A surface that mixes arginines, lysines and histidines with exposed nonpolar side chains poses a double problem: a binder must cover the greasy parts while compensating the polar groups it takes out of water. The target here, a zinc finger Ogr/Delta-type domain-containing protein, presents such a surface.

Target sequence: MTTPICPKCHIESRLTTGKEIYPHRPDLHSKYYYKCDRCGGYVGCHGTTSNPLGTPADAHLRHARHVIHSIIDPLWKNQTPKKKARGKVYGYLSRKMEIPLSETHVGMFDIERCRQAYRLMKSVSFADIQREFSSDNGASQ

The starting design is an 83-residue minibinder that meets it with three helices and an acidic loop.

Starting sequence: SRSPAEDDAEFDLVLKLMPIVIGSLARRVARAPPSSVSPALRRVVQADEDGEDVDEEEDDGFWSLYRPLYLFVLRLVRAMMAQ

Predicted starting complex, target first:
Amino acid sequence: MTTPICPKCHIESRLTTGKEIYPHRPDLHSKYYYKCDRCGGYVGCHGTTSNPLGTPADAHLRHARHVIHSIIDPLWKNQTPKKKARGKVYGYLSRKMEIPLSETHVGMFDIERCRQAYRLMKSVSFADIQREFSSDNGASQ
Amino acid sequence: SRSPAEDDAEFDLVLKLMPIVIGSLARRVARAPPSSVSPALRRVVQADEDGEDVDEEEDDGFWSLYRPLYLFVLRLVRAMMAQ
């Protein structure tokens, strides 16, 4: 795990807690966050760890990422095994967005990548993704 | 069926309306007895206030409420754009 870089300010974010980010929420005071001291953008972490969920973001970008998750996550969470399905969904997304798979993480998207993902995925089903991979497998002979 | 500009406009309206809808729910949750608030509703309100990505591996009901809200807002946005 590495300290996330603020995508707006291009500086390292600072590890902090919910005491700073959400002083009015005692239930969050023990949770870890990464905050950009230049613009104030922030991101939370997995569970009670200091492993970031993505890169720092303002409220607008955080809402955009939520909408994209609401479109993408159901595509693989209803499949078995989930890890293989997730790999197919993100492989498809990486291909359609024409970005490296290593950069294909909703928590790392800027607003323009969220728009691109919306255009590509808002009407896609897992069956559509499977058909594309089946066609590729036949073509790869 | 849609141009990229129409998709962008749709997305932007969804982004404008989702916080308004969730903010209205958050105000109702703040006035409600704690025992009367479902875990799913608390999580949706919490995620909006936290501004965090929901951990996709540890989701415990968040999407069961967020997605119907998103679909409701999307239908509203599409109706508004069709006028």

All structures and effects come from comparing computed models, and none is measured. Each round makes a substitution in the baseline, the best design so far.

The first round makes E49->R in binder helix 2, where the glutamate has no stable contact with the target. The predicted effect on binding is neutral. Arginine finds no lasting partner either, which probably explains why reversing the charge matters so little.

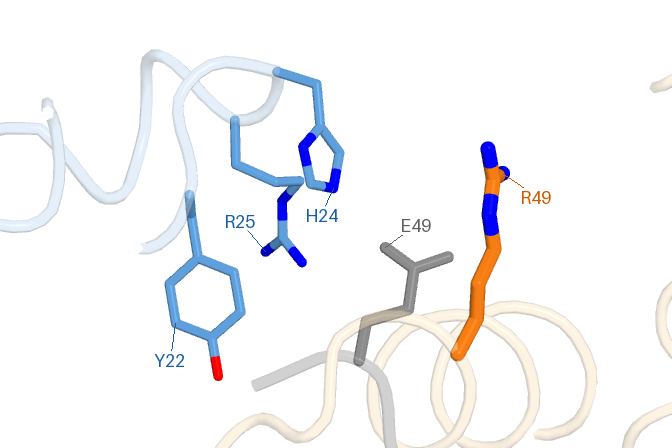
E49->R near target Y22, H24 and R25, with the old side chain gray, the new one orange and target residues blue. Each close-up shows one of several predicted models, with close polar atoms joined by dashes; the text follows the consensus of the predictions, so the two can differ.

Round two makes D8->Q in helix 1, replacing an aspartate that rests against target R115 and forms a salt bridge with R119. The predicted affinity stays where it was. Glutamine keeps the packing but gives up the bridge, so that ion pair appears dispensable.

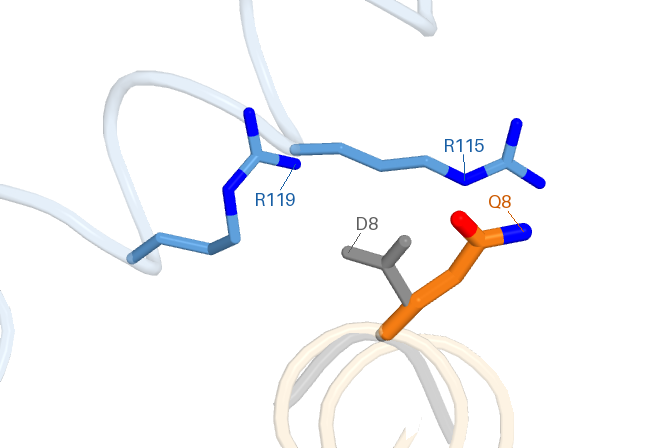
D8->Q with target R115 and R119.

Next, D7->E lengthens a neighboring acid that lies against target R119 and K122 and pairs with the lysine's charge. The computed consequence is preserved binding. Glutamate reproduces these contacts, the flexible lysine presumably accommodating its extra methylene.

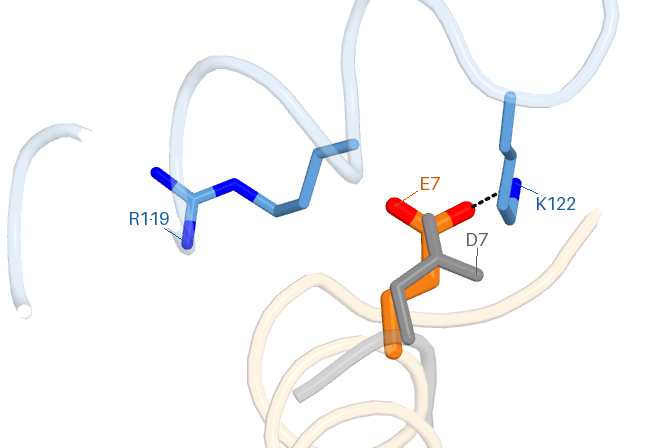
D7->E with target R119 and K122.

In round four, E52->A shortens a loop residue that makes a backbone hydrogen bond with target H66. The modelled effect is neutral. Alanine loses the bond and only grazes target R62, while binder D48 and E49 pick up contacts with target R62 and Y22, respectively, perhaps compensating.

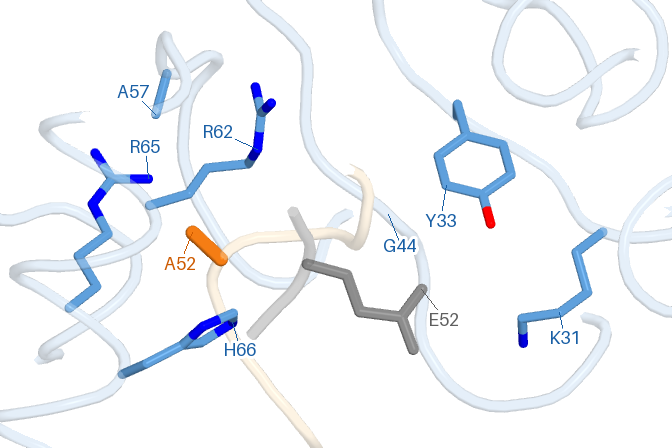
E52->A with target residues including R62, R65 and H66.

W63->S removes from helix 3 an indole that lies across target H66, H69 and S70. With this substitution, the expected affinity holds level. Serine has no persistent contact, but binder F62 now meets target H66 and binder E52 meets target H69, so other residues may cover for the missing ring.

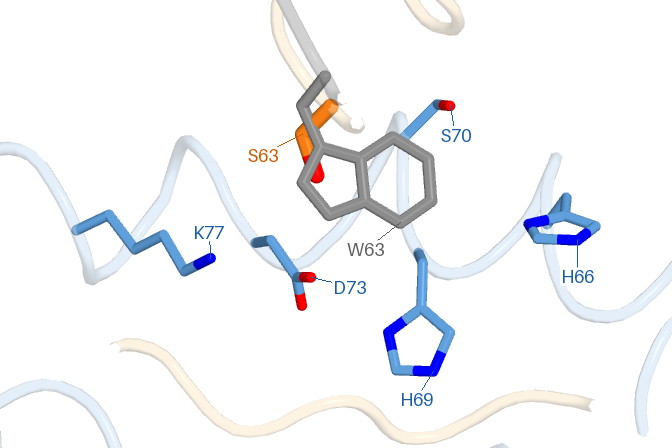
W63->S with target residues including H66, H69 and S70.

Round six makes D12->E in helix 1, where the aspartate forms a salt bridge with target R115. Binding is predicted to be preserved. The longer acid retains the bridge and adds a hydrogen bond to target H60, which may be worth little more than the bond to water it replaces.

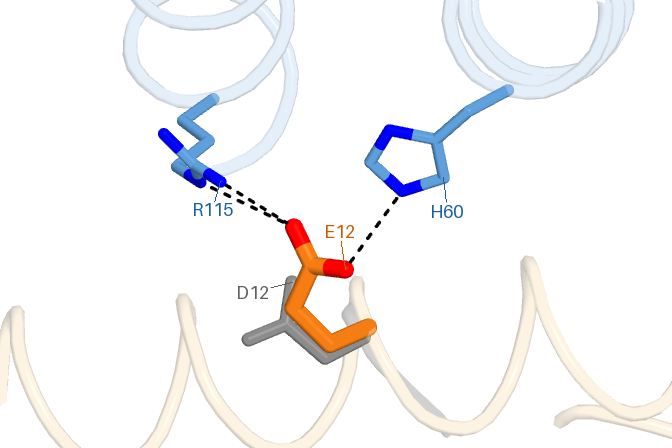
D12->E with target H60 and R115.

In the binder's loop, D53->S replaces an acid that only brushes target L53 and H66. The computed effect is neutral. Serine hydrogen-bonds to the backbone of target G44, but binder D55 and E56 lose their packing against target H46 and W76, respectively, and the changes plausibly cancel.

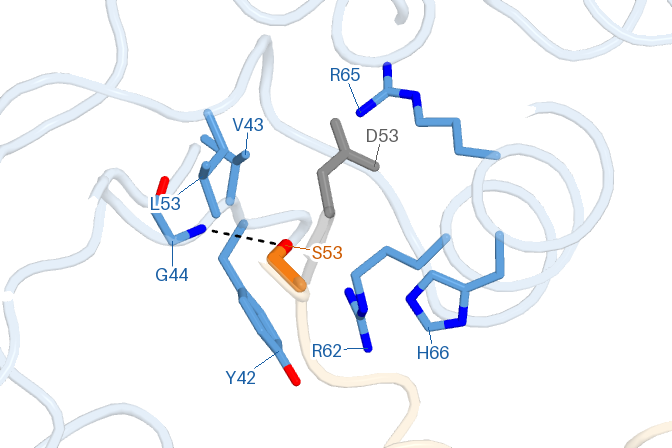
D53->S with target residues including G44, L53 and H66.

Round eight, E49->Q, revisits the helix 2 glutamate that has no regular partner. The predicted affinity does not move. Glutamine likewise stays free of the target; with acid, base and amide equivalent, the position seems to contribute little.

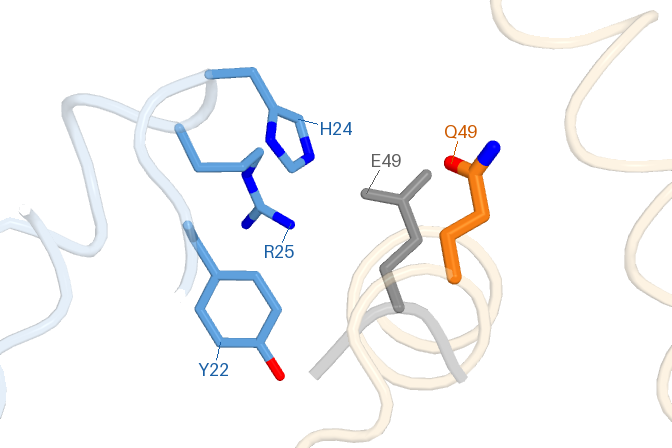
E49->Q near target Y22, H24 and R25.

E10->K reverses the charge of a helix 1 residue that leans on target Y118 and hydrogen-bonds to it. The modelled consequence is preserved binding. Lysine scarcely reaches the tyrosine, and an unfavorable approach of binder R78 to target K122 disappears, possibly offsetting the lost bond.

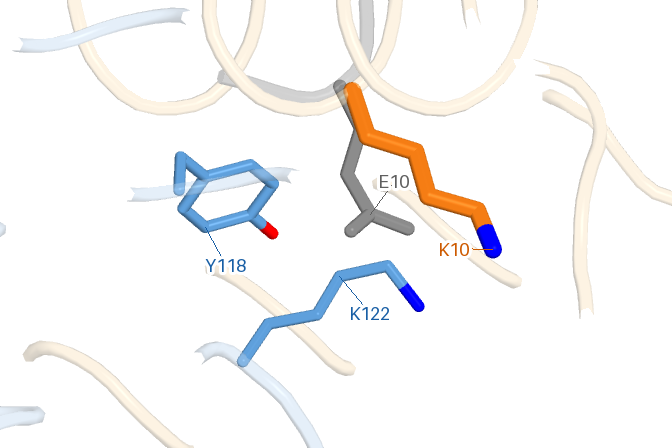
E10->K with target Y118 and K122.

Round ten makes D48->E in helix 2, where the aspartate touches target H63 and hydrogen-bonds to it. The effect on predicted binding is neutral. Glutamate has a backbone hydrogen bond with H63 and extends to pack against and hydrogen-bond with target H66, apparently an even exchange between histidines.

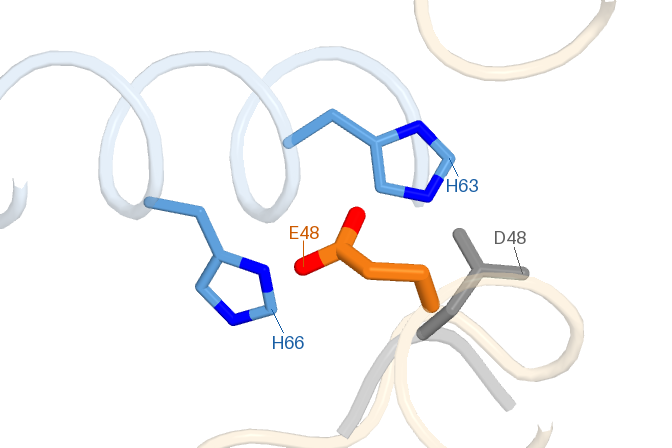
D48->E with target H63 and H66.

E56->P alters a loop residue with mixed surroundings: the glutamate rests on target W76, makes a backbone hydrogen bond with K77 and pairs with R86, but also lies near the like charge of D73. With this substitution the predicted affinity rises, and the design becomes the baseline. Proline keeps the bond with K77 and settles against target H69. Removing the repulsion and restricting the backbone probably outweigh the lost salt bridge. The surrounding contacts also reorganize: binder E52 gives up its bond with target H66 and now lies on Y22 and pairs with R25.

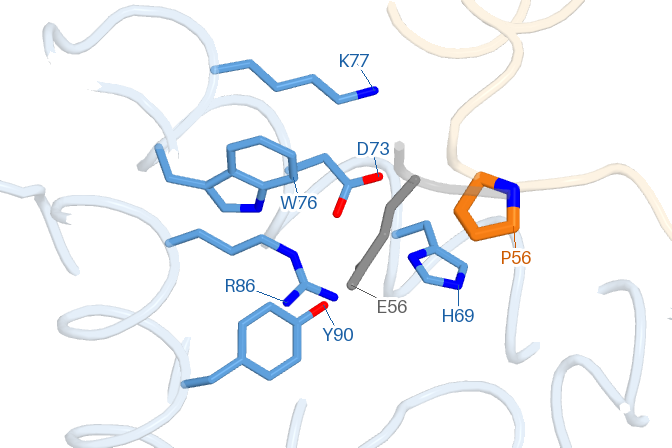
E56->P with target residues including H69, D73, W76, K77 and R86.

On this baseline, P19->L replaces a helix 1 proline that just skims target H63. Binding is expected to be preserved. Leucine packs against the histidine and binder E10 gains a salt bridge with target K122, but binder V14 and L15 release target V67 and H60, respectively, which may balance the gains.

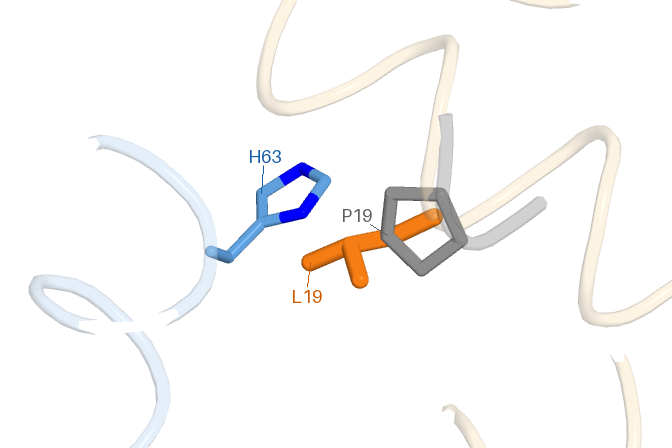
P19->L with target H63.

Round thirteen, E52->Q, neutralizes the loop glutamate that now sits on target Y22 and pairs with R25. The predicted effect is negative, and the baseline is retained. Glutamine stays on Y22 and adds a backbone hydrogen bond there, but the salt bridge goes, as do hydrogen bonds from binder Q46 to target R25 and from binder V54 to target H66. Alanine was tolerated before this bridge existed, so the charge seems to matter only in the reorganized loop.

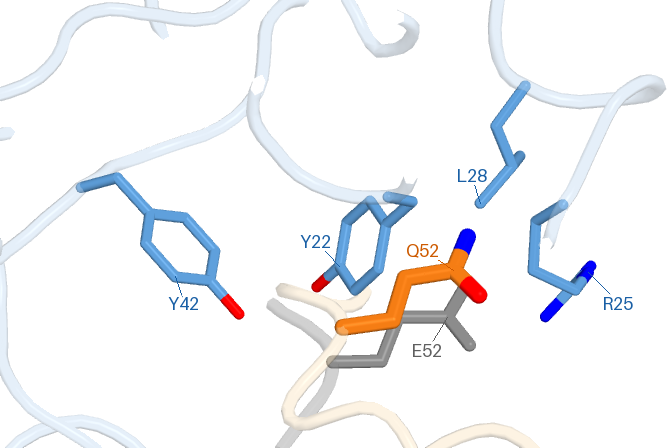
E52->Q with target Y22, R25, L28 and Y42.

D7->V puts a nonpolar side chain in place of the aspartate that lies along target R119 and bridges to K122. The computed affinity stays where it was. Valine packs against both and also against target Y118, suggesting that nonpolar contact can stand in for the ion pair.

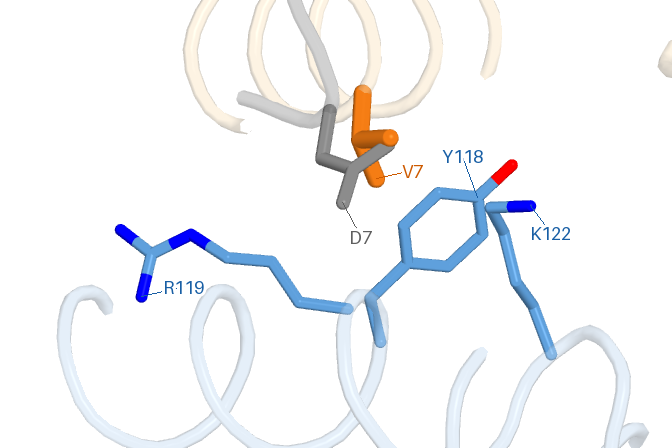
D7->V with target Y118, R119 and K122.

In round fifteen, V54->M replaces a loop valine that both packs against target H66 and shares a backbone hydrogen bond with it. The modelled consequence is weakened binding, so the valine stays. Methionine loses the bond and makes only glancing contact with target L53 and H66. A compact, beta-branched side chain probably holds the backbone in position better than a long, flexible one.

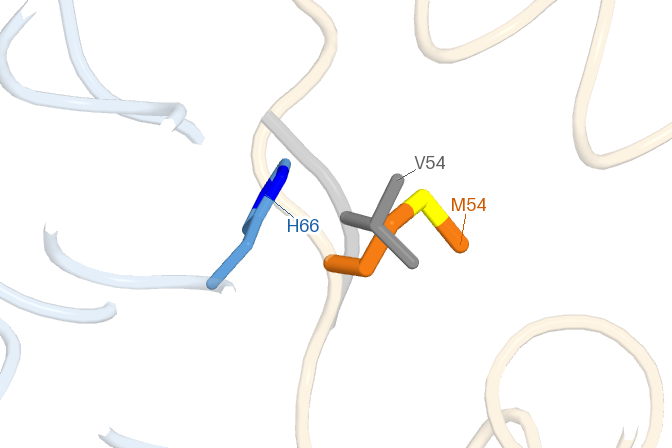
V54->M with target H66.

P19->H returns to the helix 1 proline at the fringe of target H63. The predicted effect is positive, and this design, which also carries P56, becomes the baseline. Histidine itself hardly touches H63, while binder E10 and E57 gain salt bridges with target K122 and K77, respectively. Leucine also removed the proline and produced the E10 bridge without benefit, so neither change suffices as an explanation. The E57 bridge may help, but the contacts leave the cause uncertain.

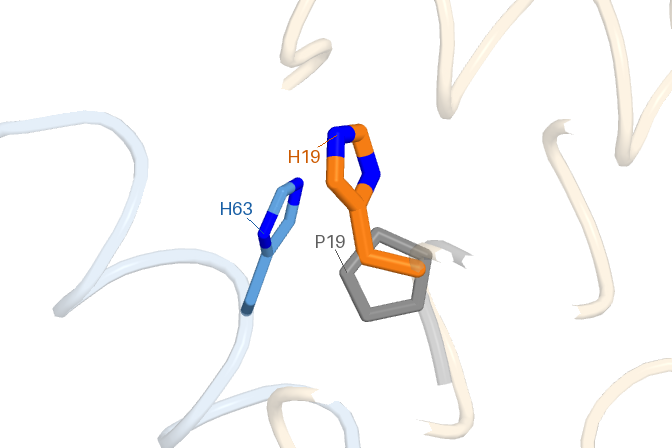
P19->H with target H63.

Round seventeen makes V14->Y, enlarging a helix 1 residue that is only lightly in touch with target V67 and Y118. The predicted affinity falls sharply, and the substitution is discarded. Tyrosine packs against V67 and no contact is lost, so the contacts do not account for the drop. The ring may be too bulky for the space beside binder F11.

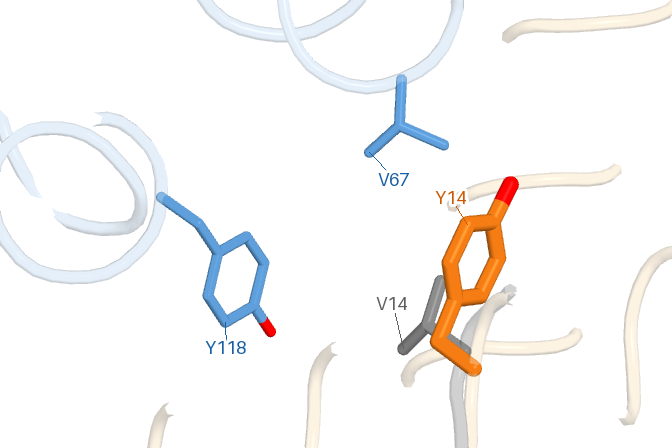
V14->Y with target V67 and Y118.

D8->N converts to an amide the aspartate that lies on target R115 and pairs with R119. Binding is predicted to be preserved, leaving the baseline unchanged. Asparagine keeps the packing and hydrogen-bonds to R119; as with glutamine, the charge appears unnecessary.

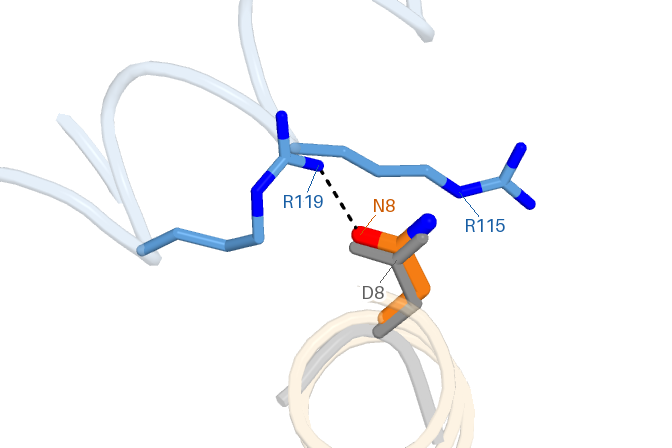
D8->N with target R115 and R119.

The best design overall carries E56->P + P19->H. It is predicted to bind far better than the starting design, with a confidently modelled interface.

Final sequence: SRSPAEDDAEFDLVLKLMHIVIGSLARRVARAPPSSVSPALRRVVQADEDGEDVDPEEDDGFWSLYRPLYLFVLRLVRAMMAQ

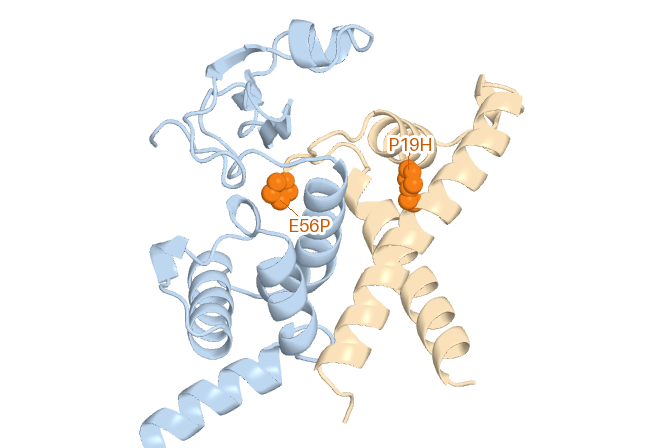
The final complex, with the target pale blue, the binder pale orange and the side chains that differ from the start as orange spheres.

The predictions favor a binder that covers the target's nonpolar patch and fits a well-placed loop along its polar flank. Binder F11 lies among target A64, V67, I68, C114, R115 and Y118, supported by binder L15 and Y70, although these three were never varied and their importance is inferred from contacts. Beside them, binder position 14 does much better with a small valine than with tyrosine, and position 19 prefers histidine to proline or leucine for reasons that remain unclear.

In the loop, the models favor proline at binder position 56, against target H69, over an acid near target D73. With that proline present, they favor valine at 54 against target H66 and glutamate at 52 to pair with target R25. Binder positions 7, 8, 10, 12, 48, 49, 53 and 63 tolerate the individual changes tried, with no predicted gain from an extra hydrogen bond or a longer acid. The changes to avoid, on these predictions, are neutralizing the partner of target R25, putting a long flexible side chain at binder position 54 and, above all, placing a bulky ring at binder position 14.